Substitutions in an antibody Fv modelled against a DUF2384 protein

The target was a bacterial DUF2384 domain-containing protein: MDFNPHIMRDIFDKAAALHNGDKDKASEWMTSPNADFNGYAPLNICKPYEGAVKVDQYLTHKLAQKNNR

The starting Fv, numbered sequentially along each chain, was: VH: QVQLVQSGGEVKKPGASVKVSCKASGYTFTNALISWVRQAPGQGLEWMGWIITRNGETNYEQKFQGRVTMTTDTSTGTAYMELRSLTSDDTAVYYCARYLYFLIDGEYFLEDVVWGQGTTVTVSS VL: DIQLTQSPDSLAVSLGERATINCKSSQSLYNSKYKANRLAWYQQKPGQPPKLLIYWADIRDSGVPDRFSGSGSGTDFTLTISSLQAEDVAVYYCQQYNIDPWTFGGGTKVDIK

Modelled complex:
Amino acid sequence: MDFNPHIMRDIFDKAAALHNGDKDKASEWMTSPNADFNGYAPLNICKPYEGAVKVDQYLTHKLAQKNNR
Amino acid sequence: QVQLVQSGGEVKKPGASVKVSCKASGYTFTNALISWVRQAPGQGLEWMGWIITRNGETNYEQKFQGRVTMTTDTSTGTAYMELRSLTSDDTAVYYCARYLYFLIDGEYFLEDVVWGQGTTVTVSS
Amino acid sequence: DIQLTQSPDSLAVSLGERATINCKSSQSLYNSKYKANRLAWYQQKPGQPPKLLIYWADIRDSGVPDRFSGSGSGTDFTLTISSLQAEDVAVYYCQQYNIDPWTFGGGTKVDIK
Repeated sequence: MDFNPHIMRDIFDKAAALHNGDKDKASEWMTSPNADFNGYAPLNICKPYEGAVKVDQYLTHKLAQKNNR
Repeated sequence: QVQLVQSGGEVKKPGASVKVSCKASGYTFTNALISWVRQAPGQGLEWMGWIITRNGETNYEQKFQGRVTMTTDTSTGTAYMELRSLTSDDTAVYYCARYLYFLIDGEYFLEDVVWGQGTTVTVSS
Repeated sequence: DIQLTQSPDSLAVSLGERATINCKSSQSLYNSKYKANRLAWYQQKPGQPPKLLIYWADIRDSGVPDRFSGSGSGTDFTLTISSLQAEDVAVYYCQQYNIDPWTFGGGTKVDIK
């Protein structure tokens, strides 16, 4: 499936929200190796659309956890 | 919060050089593209080139090839644009713009542009 | 090099009315890997740096009011201000970032009629 900038905008916005609106921390998160993605950076997972959907779903779940205290 | 602060305005004579700085406050440049754009009085926007902070790769508009040098210092979060052999046609406001930069399969993906306040360079005899 | 031609050069619109600005590209701005067009719209007020309004032809930047919308594909693009406000008096530029060198349109000055 084709890469789409709209889903990437959504992913970036969610990553920023997870980091309290800090877009530089969101950028670092996107490009840093991550154990939850088998040591790949989330950006590398986003290359195919299916990977972008997985990262989007991951962030949605993490935001729900952050908001449930 | 990201701010880009540019160096102060300059008055130069024809044949001189100018070096404009653009400093980001409070974080690193490691995942950035810095674009330089100028605007002559009463005129539109003119792209000069960009530099990738991670590796120093540059791409200059052909008009400026040989006269412009763009550099970065990632340890201080500062970008520089030097323009040499100035003429009166180089009188303009010079802007830096920082994009968050991501490279996927040889295609860049840009987010979150922030602009500096501009630096006025006046070239007069 | 890609040339961007904006029309009109200037536009006067009554408060609350629709303003429409066109940008025509000499080559397609469609990026096949992203399945989208690398075209941006900027607003610039006197004495200020450009402010990004729209990128990827139709995505509003964060904090940009809903009255701004971008549309179009390939070579023909439009910025629409659905209900002009006093603070929208500015010069508007389209910009392509699909092929180096990046280029800007010539600008469209929007005033209140």

Every structure and binding outcome here was predicted by computation, and none was measured.

The first variant combined VH L100Y, E111Q and D112W with VL K35G, and was predicted to bind more tightly than the starting design. In CDR-H3, Leu100 had packed against target Phe12, Lys23 and Ser27; Tyr100 kept the latter two and added packing and a hydrogen bond to Asp24. Trp112 exchanged a salt bridge with target Lys23 for packing on Lys23 and Phe12, and Gln111 also reached Phe12. VL Gly35 gave up a salt bridge to target Asp2. Better burial of Phe12 may have outweighed the lost charge pairs, though no substitution could be credited alone. This became the reference.

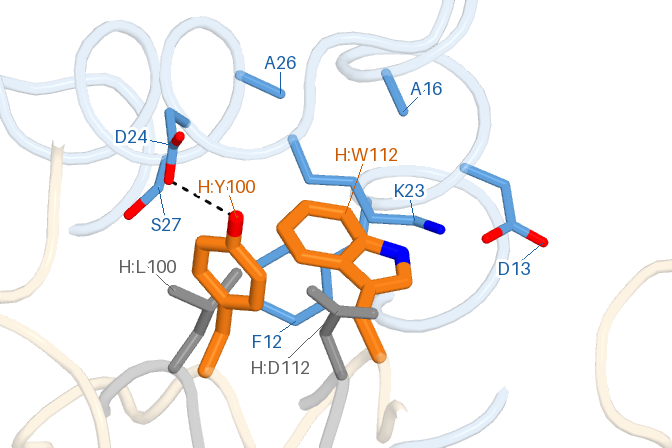
VH L100Y and D112W near target Phe12, Lys23, Asp24 and Ser27, with old side chains gray, new ones orange and target residues blue. Dashes in these pictures mark polar contacts in a single prediction; the text follows the consensus of the predictions, so the two can differ.

With VH Y100S, Q111F and W112D plus VL A36E, the modelled interface deteriorated sharply. No reliable pose emerged, so new contacts could not be read. The variant had removed both rings lying against target Lys23 and put a charge where VL Ala36 met target Pro5, either of which could have been costly.

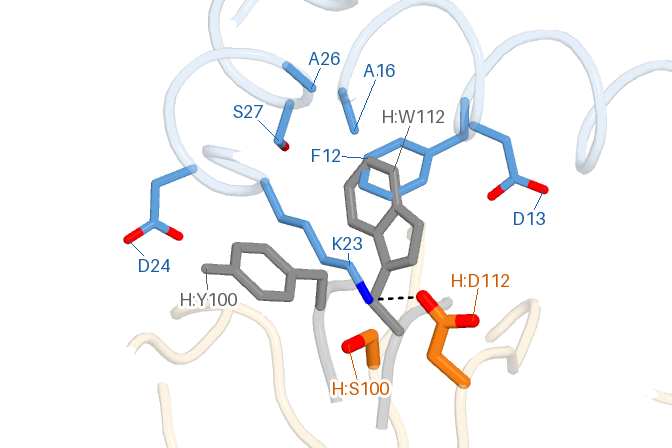
VH W112D and Y100S beside target Phe12, Lys23, Asp24 and Ser27.

VH Y27L and F102Y, together with VL Y55F and D58E, underperformed badly in silico. VH Tyr102 kept the phenylalanine's contacts with target Phe12, Thr31 and Leu43 but lost Ser27, and VL Glu58 dropped the aspartate's hydrogen bond to target His6. The other two positions kept their contacts. A hydroxyl may have suited the largely nonpolar site around VH 102 poorly, but these modest shifts did not fully explain so large a loss.

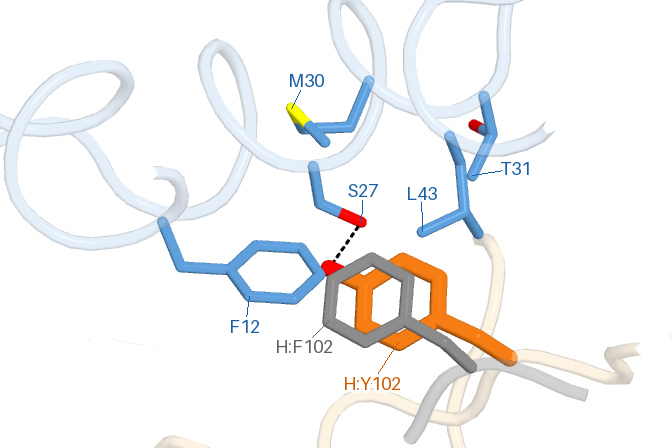
VH F102Y among target Phe12, Ser27, Met30, Thr31 and Leu43.

A variant carrying VH W112R and VL Y30S was far less likely to bind, by the model, and could not be placed with confidence. VL Tyr30 had only grazed target Met1, whereas VH Trp112 had covered target Phe12 and Lys23. Replacing that ring with a positive charge near the lysine seemed the likelier cause.

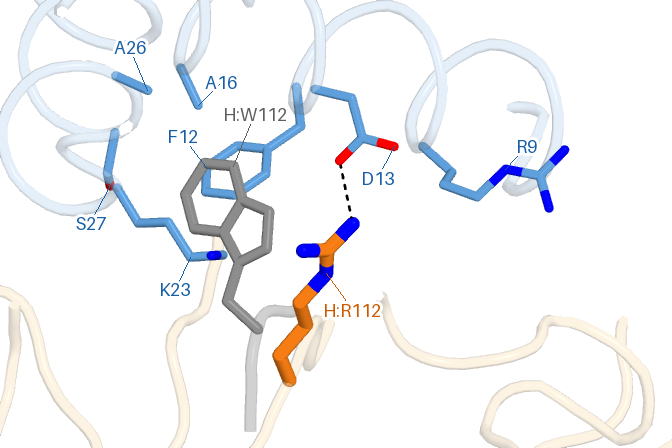
VH W112R with target Arg9, Phe12, Ala16 and Lys23.

VH T28D with F102L was predicted to bind much more weakly, and its pose was uncertain. Aspartate brought a negative charge to a position bordering target Asp24. Leucine, though hydrophobic, may not have spanned target Phe12, Ser27, Thr31 and Leu43 as the phenyl ring had.

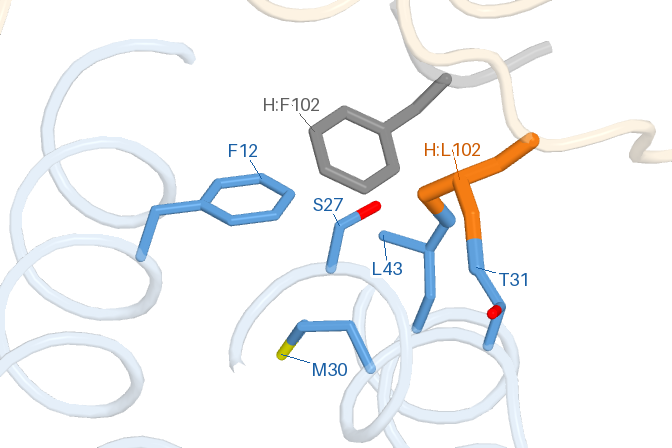
VH F102L facing target Phe12, Ser27, Thr31 and Leu43.

Next came VH Y100L and W112P with VL G35K and A36V, which fell far short of the reference in silico. The binding mode was unresolved. Two substitutions restored starting residues, while proline removed the tryptophan's broad contact with target Phe12 and Lys23 and may have distorted CDR-H3. Valine also added bulk next to target Pro5.

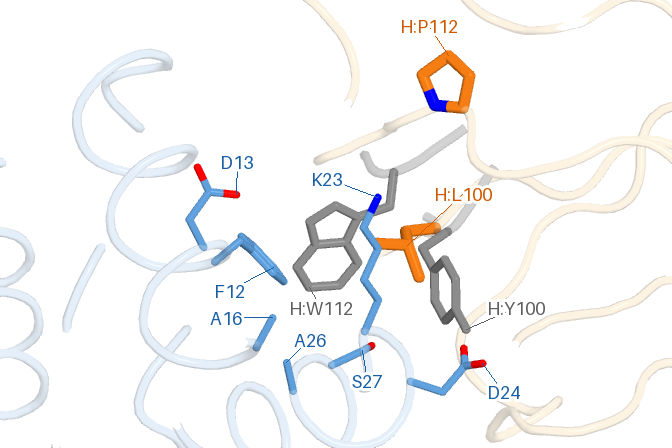
VH Y100L and W112P near target Phe12, Lys23, Asp24 and Ser27.

The modelled interface deteriorated with VH Y27R and Y100N. Arg27 replaced a marginal contact with a salt bridge to target Glu28 and a backbone hydrogen bond to Asp24. Asn100 hydrogen-bonded to target Ser27 but lost the tyrosine's packing and its bond to Asp24, and VH Phe102 and Phe109 both came away from target Phe12. The new polar contacts apparently did not repay the lost packing.

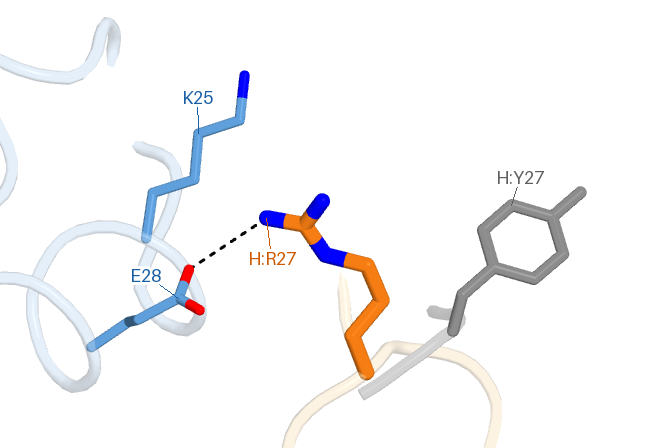
VH Y27R beside target Lys25 and Glu28.

VL S32A and S62N made binding much less likely, by the model, and left no dependable pose. Ser32 had merely brushed target Met1, and Ser62 had done the same at target Arg9 and Asp13. Such light contacts did not account for the result.

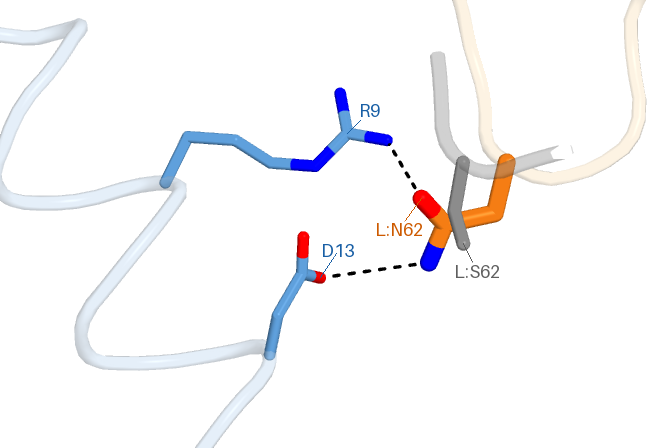
VL S62N near target Arg9 and Asp13.

Pairing VH Y100F with VL G35F gave far weaker predicted binding, with no trustworthy placement. Phe100 kept the ring but lacked the hydroxyl for bonding to target Asp24. Phe35 put a large side chain in place of a CDR-L1 glycine near target Met1, possibly straining the loop. The two effects could not be separated.

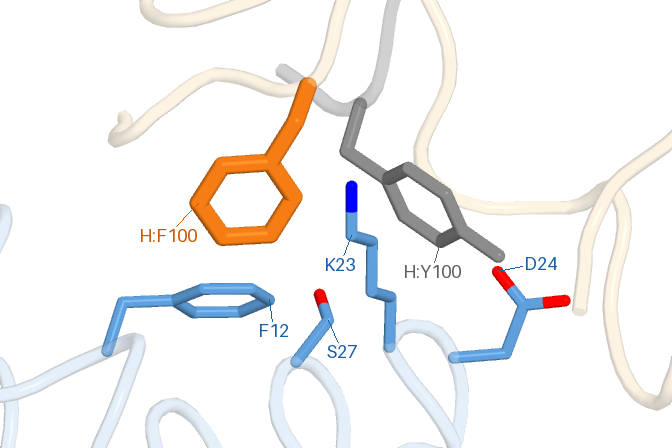
VH Y100F with target Phe12, Lys23, Asp24 and Ser27.

VH T28R and Y100R underperformed in silico. Arg28 went from a faint contact with target Asp24 to packing and a backbone hydrogen bond there, plus a salt bridge to Glu28. Arg100 formed a salt bridge with target Asp24 but no longer packed on Lys23 or Ser27. Matching the charge of this acidic patch again seemed a poor trade for the tyrosine ring.

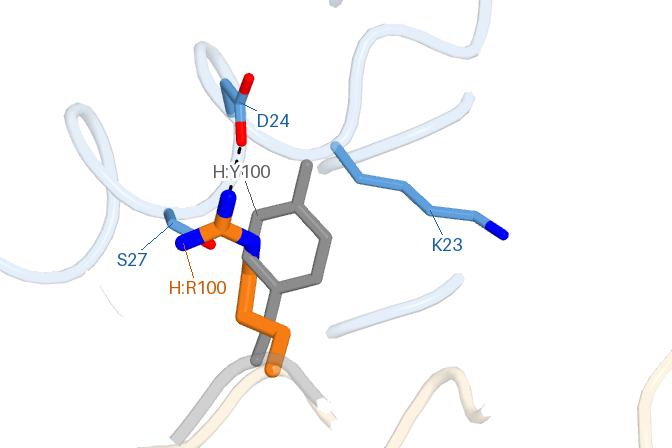
VH Y100R beside target Lys23, Asp24 and Ser27.

Under VH T28V and F102T, the modelled interface deteriorated severely, and the model settled on no convincing arrangement. Valine preserved the threonine's shape at a position hardly engaging target Asp24. The small, polar Thr102 was the stronger suspect, being unlikely to fill the space between target Phe12, Thr31 and Leu43.

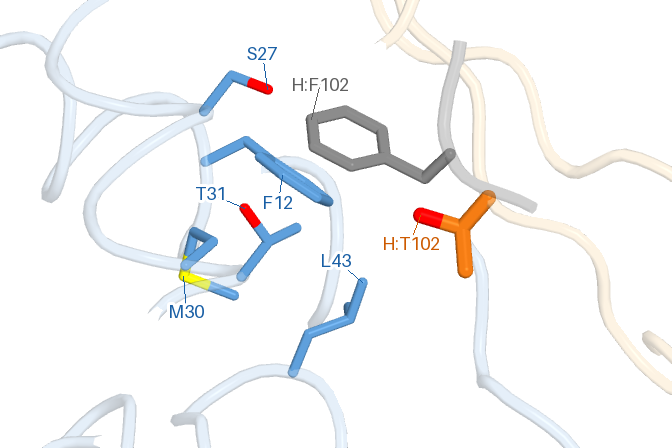
VH F102T among target Phe12, Ser27, Thr31 and Leu43.

VH D105Y with E107F outperformed the reference in silico. Asp105 had formed a salt bridge with target Lys47 but sat close to the like-charged Asp2; Tyr105 instead packed on target Phe3, Leu43 and Asn44. Glu107 had lacked a stable partner, whereas Phe107 met target Phe3, Phe12 and Leu43. Two rings probably suited this hydrophobic patch better than two carboxylates. Elsewhere, VH Gln111 moved from target Phe12 to pack on Arg9 and hydrogen-bond to Asp13, and VL Lys33 reached target Asp2. VH Ile104 left target Phe3, and VH Tyr100 stopped packing on target Asp24 while keeping its hydrogen bond. Both substitutions were carried into the new reference.

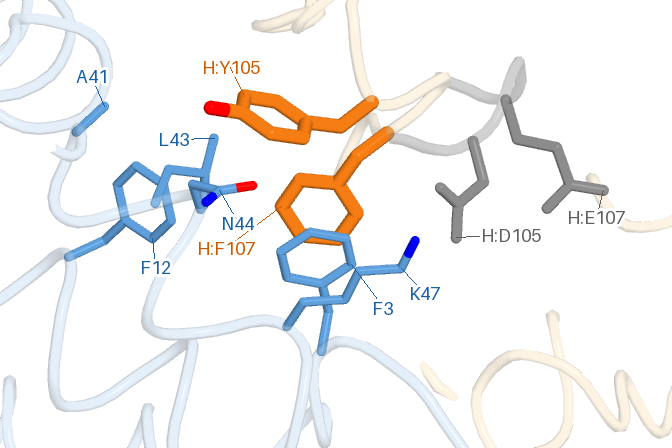
VH D105Y and E107F with target Phe3, Phe12, Leu43, Asn44 and Lys47.

VH Y105G plus VL Y34R was predicted to bind more weakly. Both tyrosines had packed against target Phe3, and Tyr105 against Leu43 and Asn44 too. Their replacements made only glancing contacts with the target's N-terminus. VH Ile104 picked up target Phe3 and Leu43, but VH Gln111 lost target Arg9 and Asp13. The result suggested that aromatic cover of Phe3 was worth keeping.

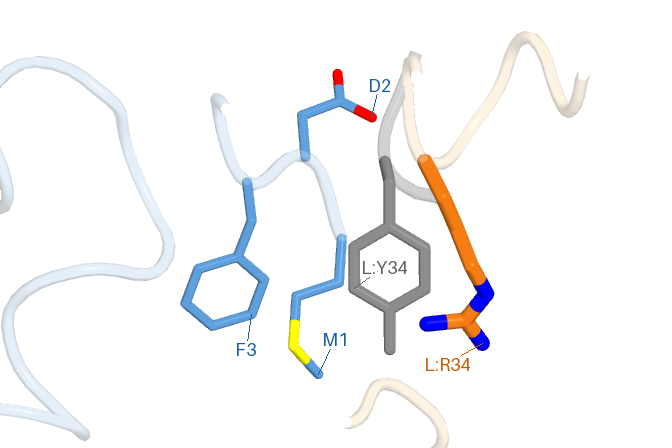
VL Y34R near target Met1, Asp2 and Phe3.

The combination of VH Y100V, F102Q and W112I with VL S32K was much less likely to bind, by the model, and its position on the target was unclear. It removed three rings that together had covered target Phe12, Ala16, Lys23, Ser27, Thr31 and Leu43, probably more than the smaller replacements could make up. VL Ser32 had contributed little direct contact.

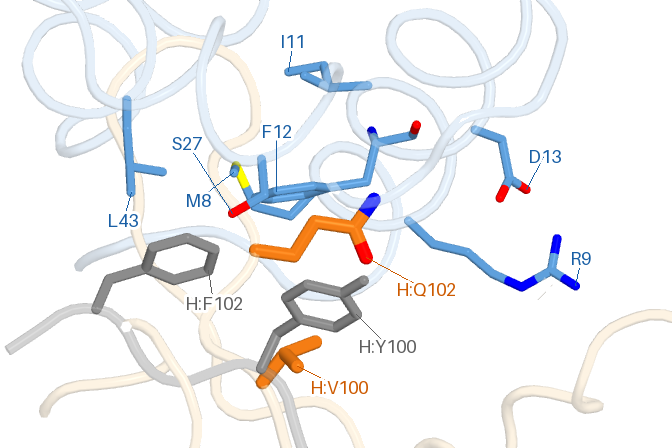
VH F102Q and Y100V, laid onto the reference pose, with target Met8, Arg9, Phe12, Ser27 and Leu43.

Predicted binding weakened greatly with VH T28D and Y100S, for which no credible pose was found. Both original residues had engaged target Asp24, Thr28 by packing and Tyr100 by a hydrogen bond. Asp28 may have repelled that carboxylate, while Ser100 was probably too short to reproduce the tyrosine's contacts.

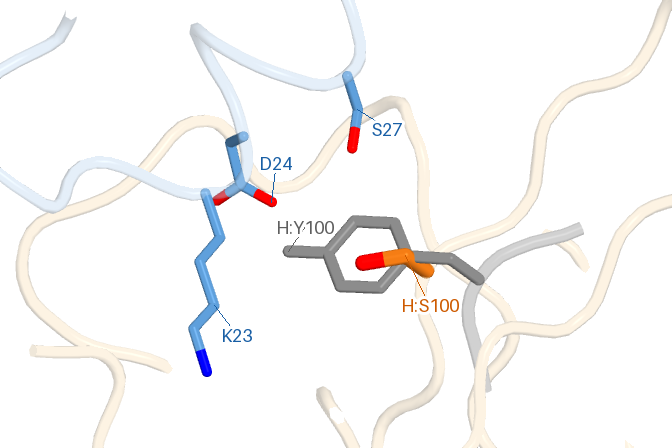
VH Y100S beside target Lys23, Asp24 and Ser27.

With VH Y27F and F109L, the modelled interface improved. Phe27 lightly touched target Asp24, where the tyrosine had made no lasting contact, and Leu109 packed on target Phe12 just as the phenylalanine had. These small differences did not explain the gain. The variant became the reference.

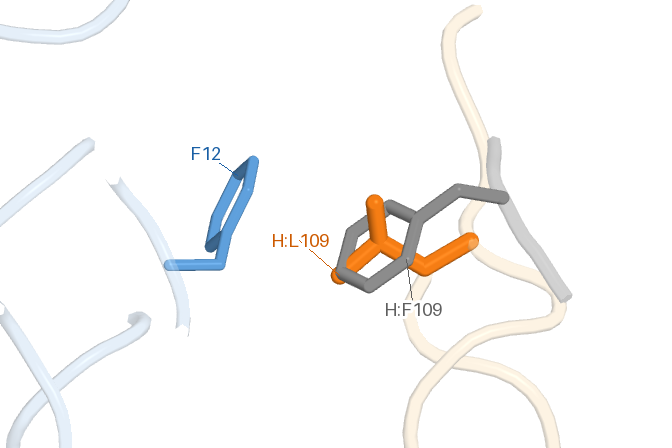
VH F109L against target Phe12.

That reference was the best design overall, with a confidently modelled interface and much tighter predicted binding than the start. It carried VH Y27F, L100Y, D105Y, E107F, F109L, E111Q and D112W, and VL K35G.

Its sequence was: VH: QVQLVQSGGEVKKPGASVKVSCKASGFTFTNALISWVRQAPGQGLEWMGWIITRNGETNYEQKFQGRVTMTTDTSTGTAYMELRSLTSDDTAVYYCARYYYFLIYGFYLLQWVVWGQGTTVTVSS VL: DIQLTQSPDSLAVSLGERATINCKSSQSLYNSKYGANRLAWYQQKPGQPPKLLIYWADIRDSGVPDRFSGSGSGTDFTLTISSLQAEDVAVYYCQQYNIDPWTFGGGTKVDIK

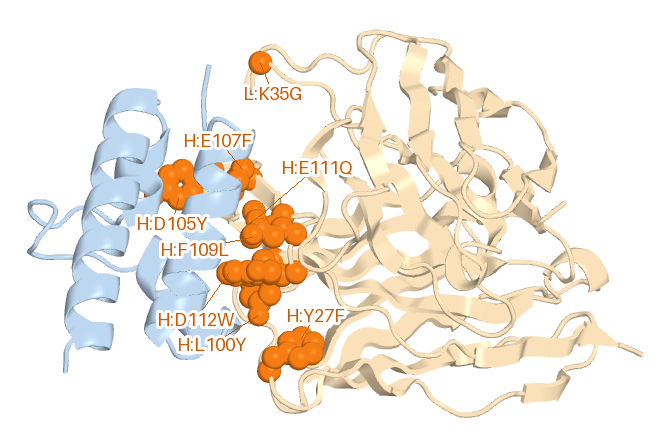
The whole final complex, with the target pale blue, the binder pale orange and side chains that differ from the start as orange spheres.

The predictions favored a hydrophobic, largely aromatic CDR-H3 spread over target Phe3, Phe12 and Leu43. VH Phe102, Tyr105, Phe107 and Trp112 supplied the rings, and leucine served at VH 109. Target Lys23 was covered by VH Trp112 and Tyr100. Target Asp24 took polar partners, with hydrogen bonds from VH Tyr100 and Thr28 and a salt bridge from VH Arg98, while VH Gln111 hydrogen-bonded to target Asp13 and the Arg9 backbone. On VL, Tyr34 covered target Phe3, Lys33 met target Asp2, and Ala36, Trp56 and Ile59 surrounded target Pro5.

The predictions disfavored every variant that replaced VH Tyr100, Phe102 or Trp112, even with a similar ring, and those that placed aspartate at VH 28 beside target Asp24. Designs that gained salt bridges at the expense of ring packing also fared worse, whereas two that made the opposite trade improved. Because substitutions always came in groups, these preferences were inferred from patterns across variants, and none was established for a single residue.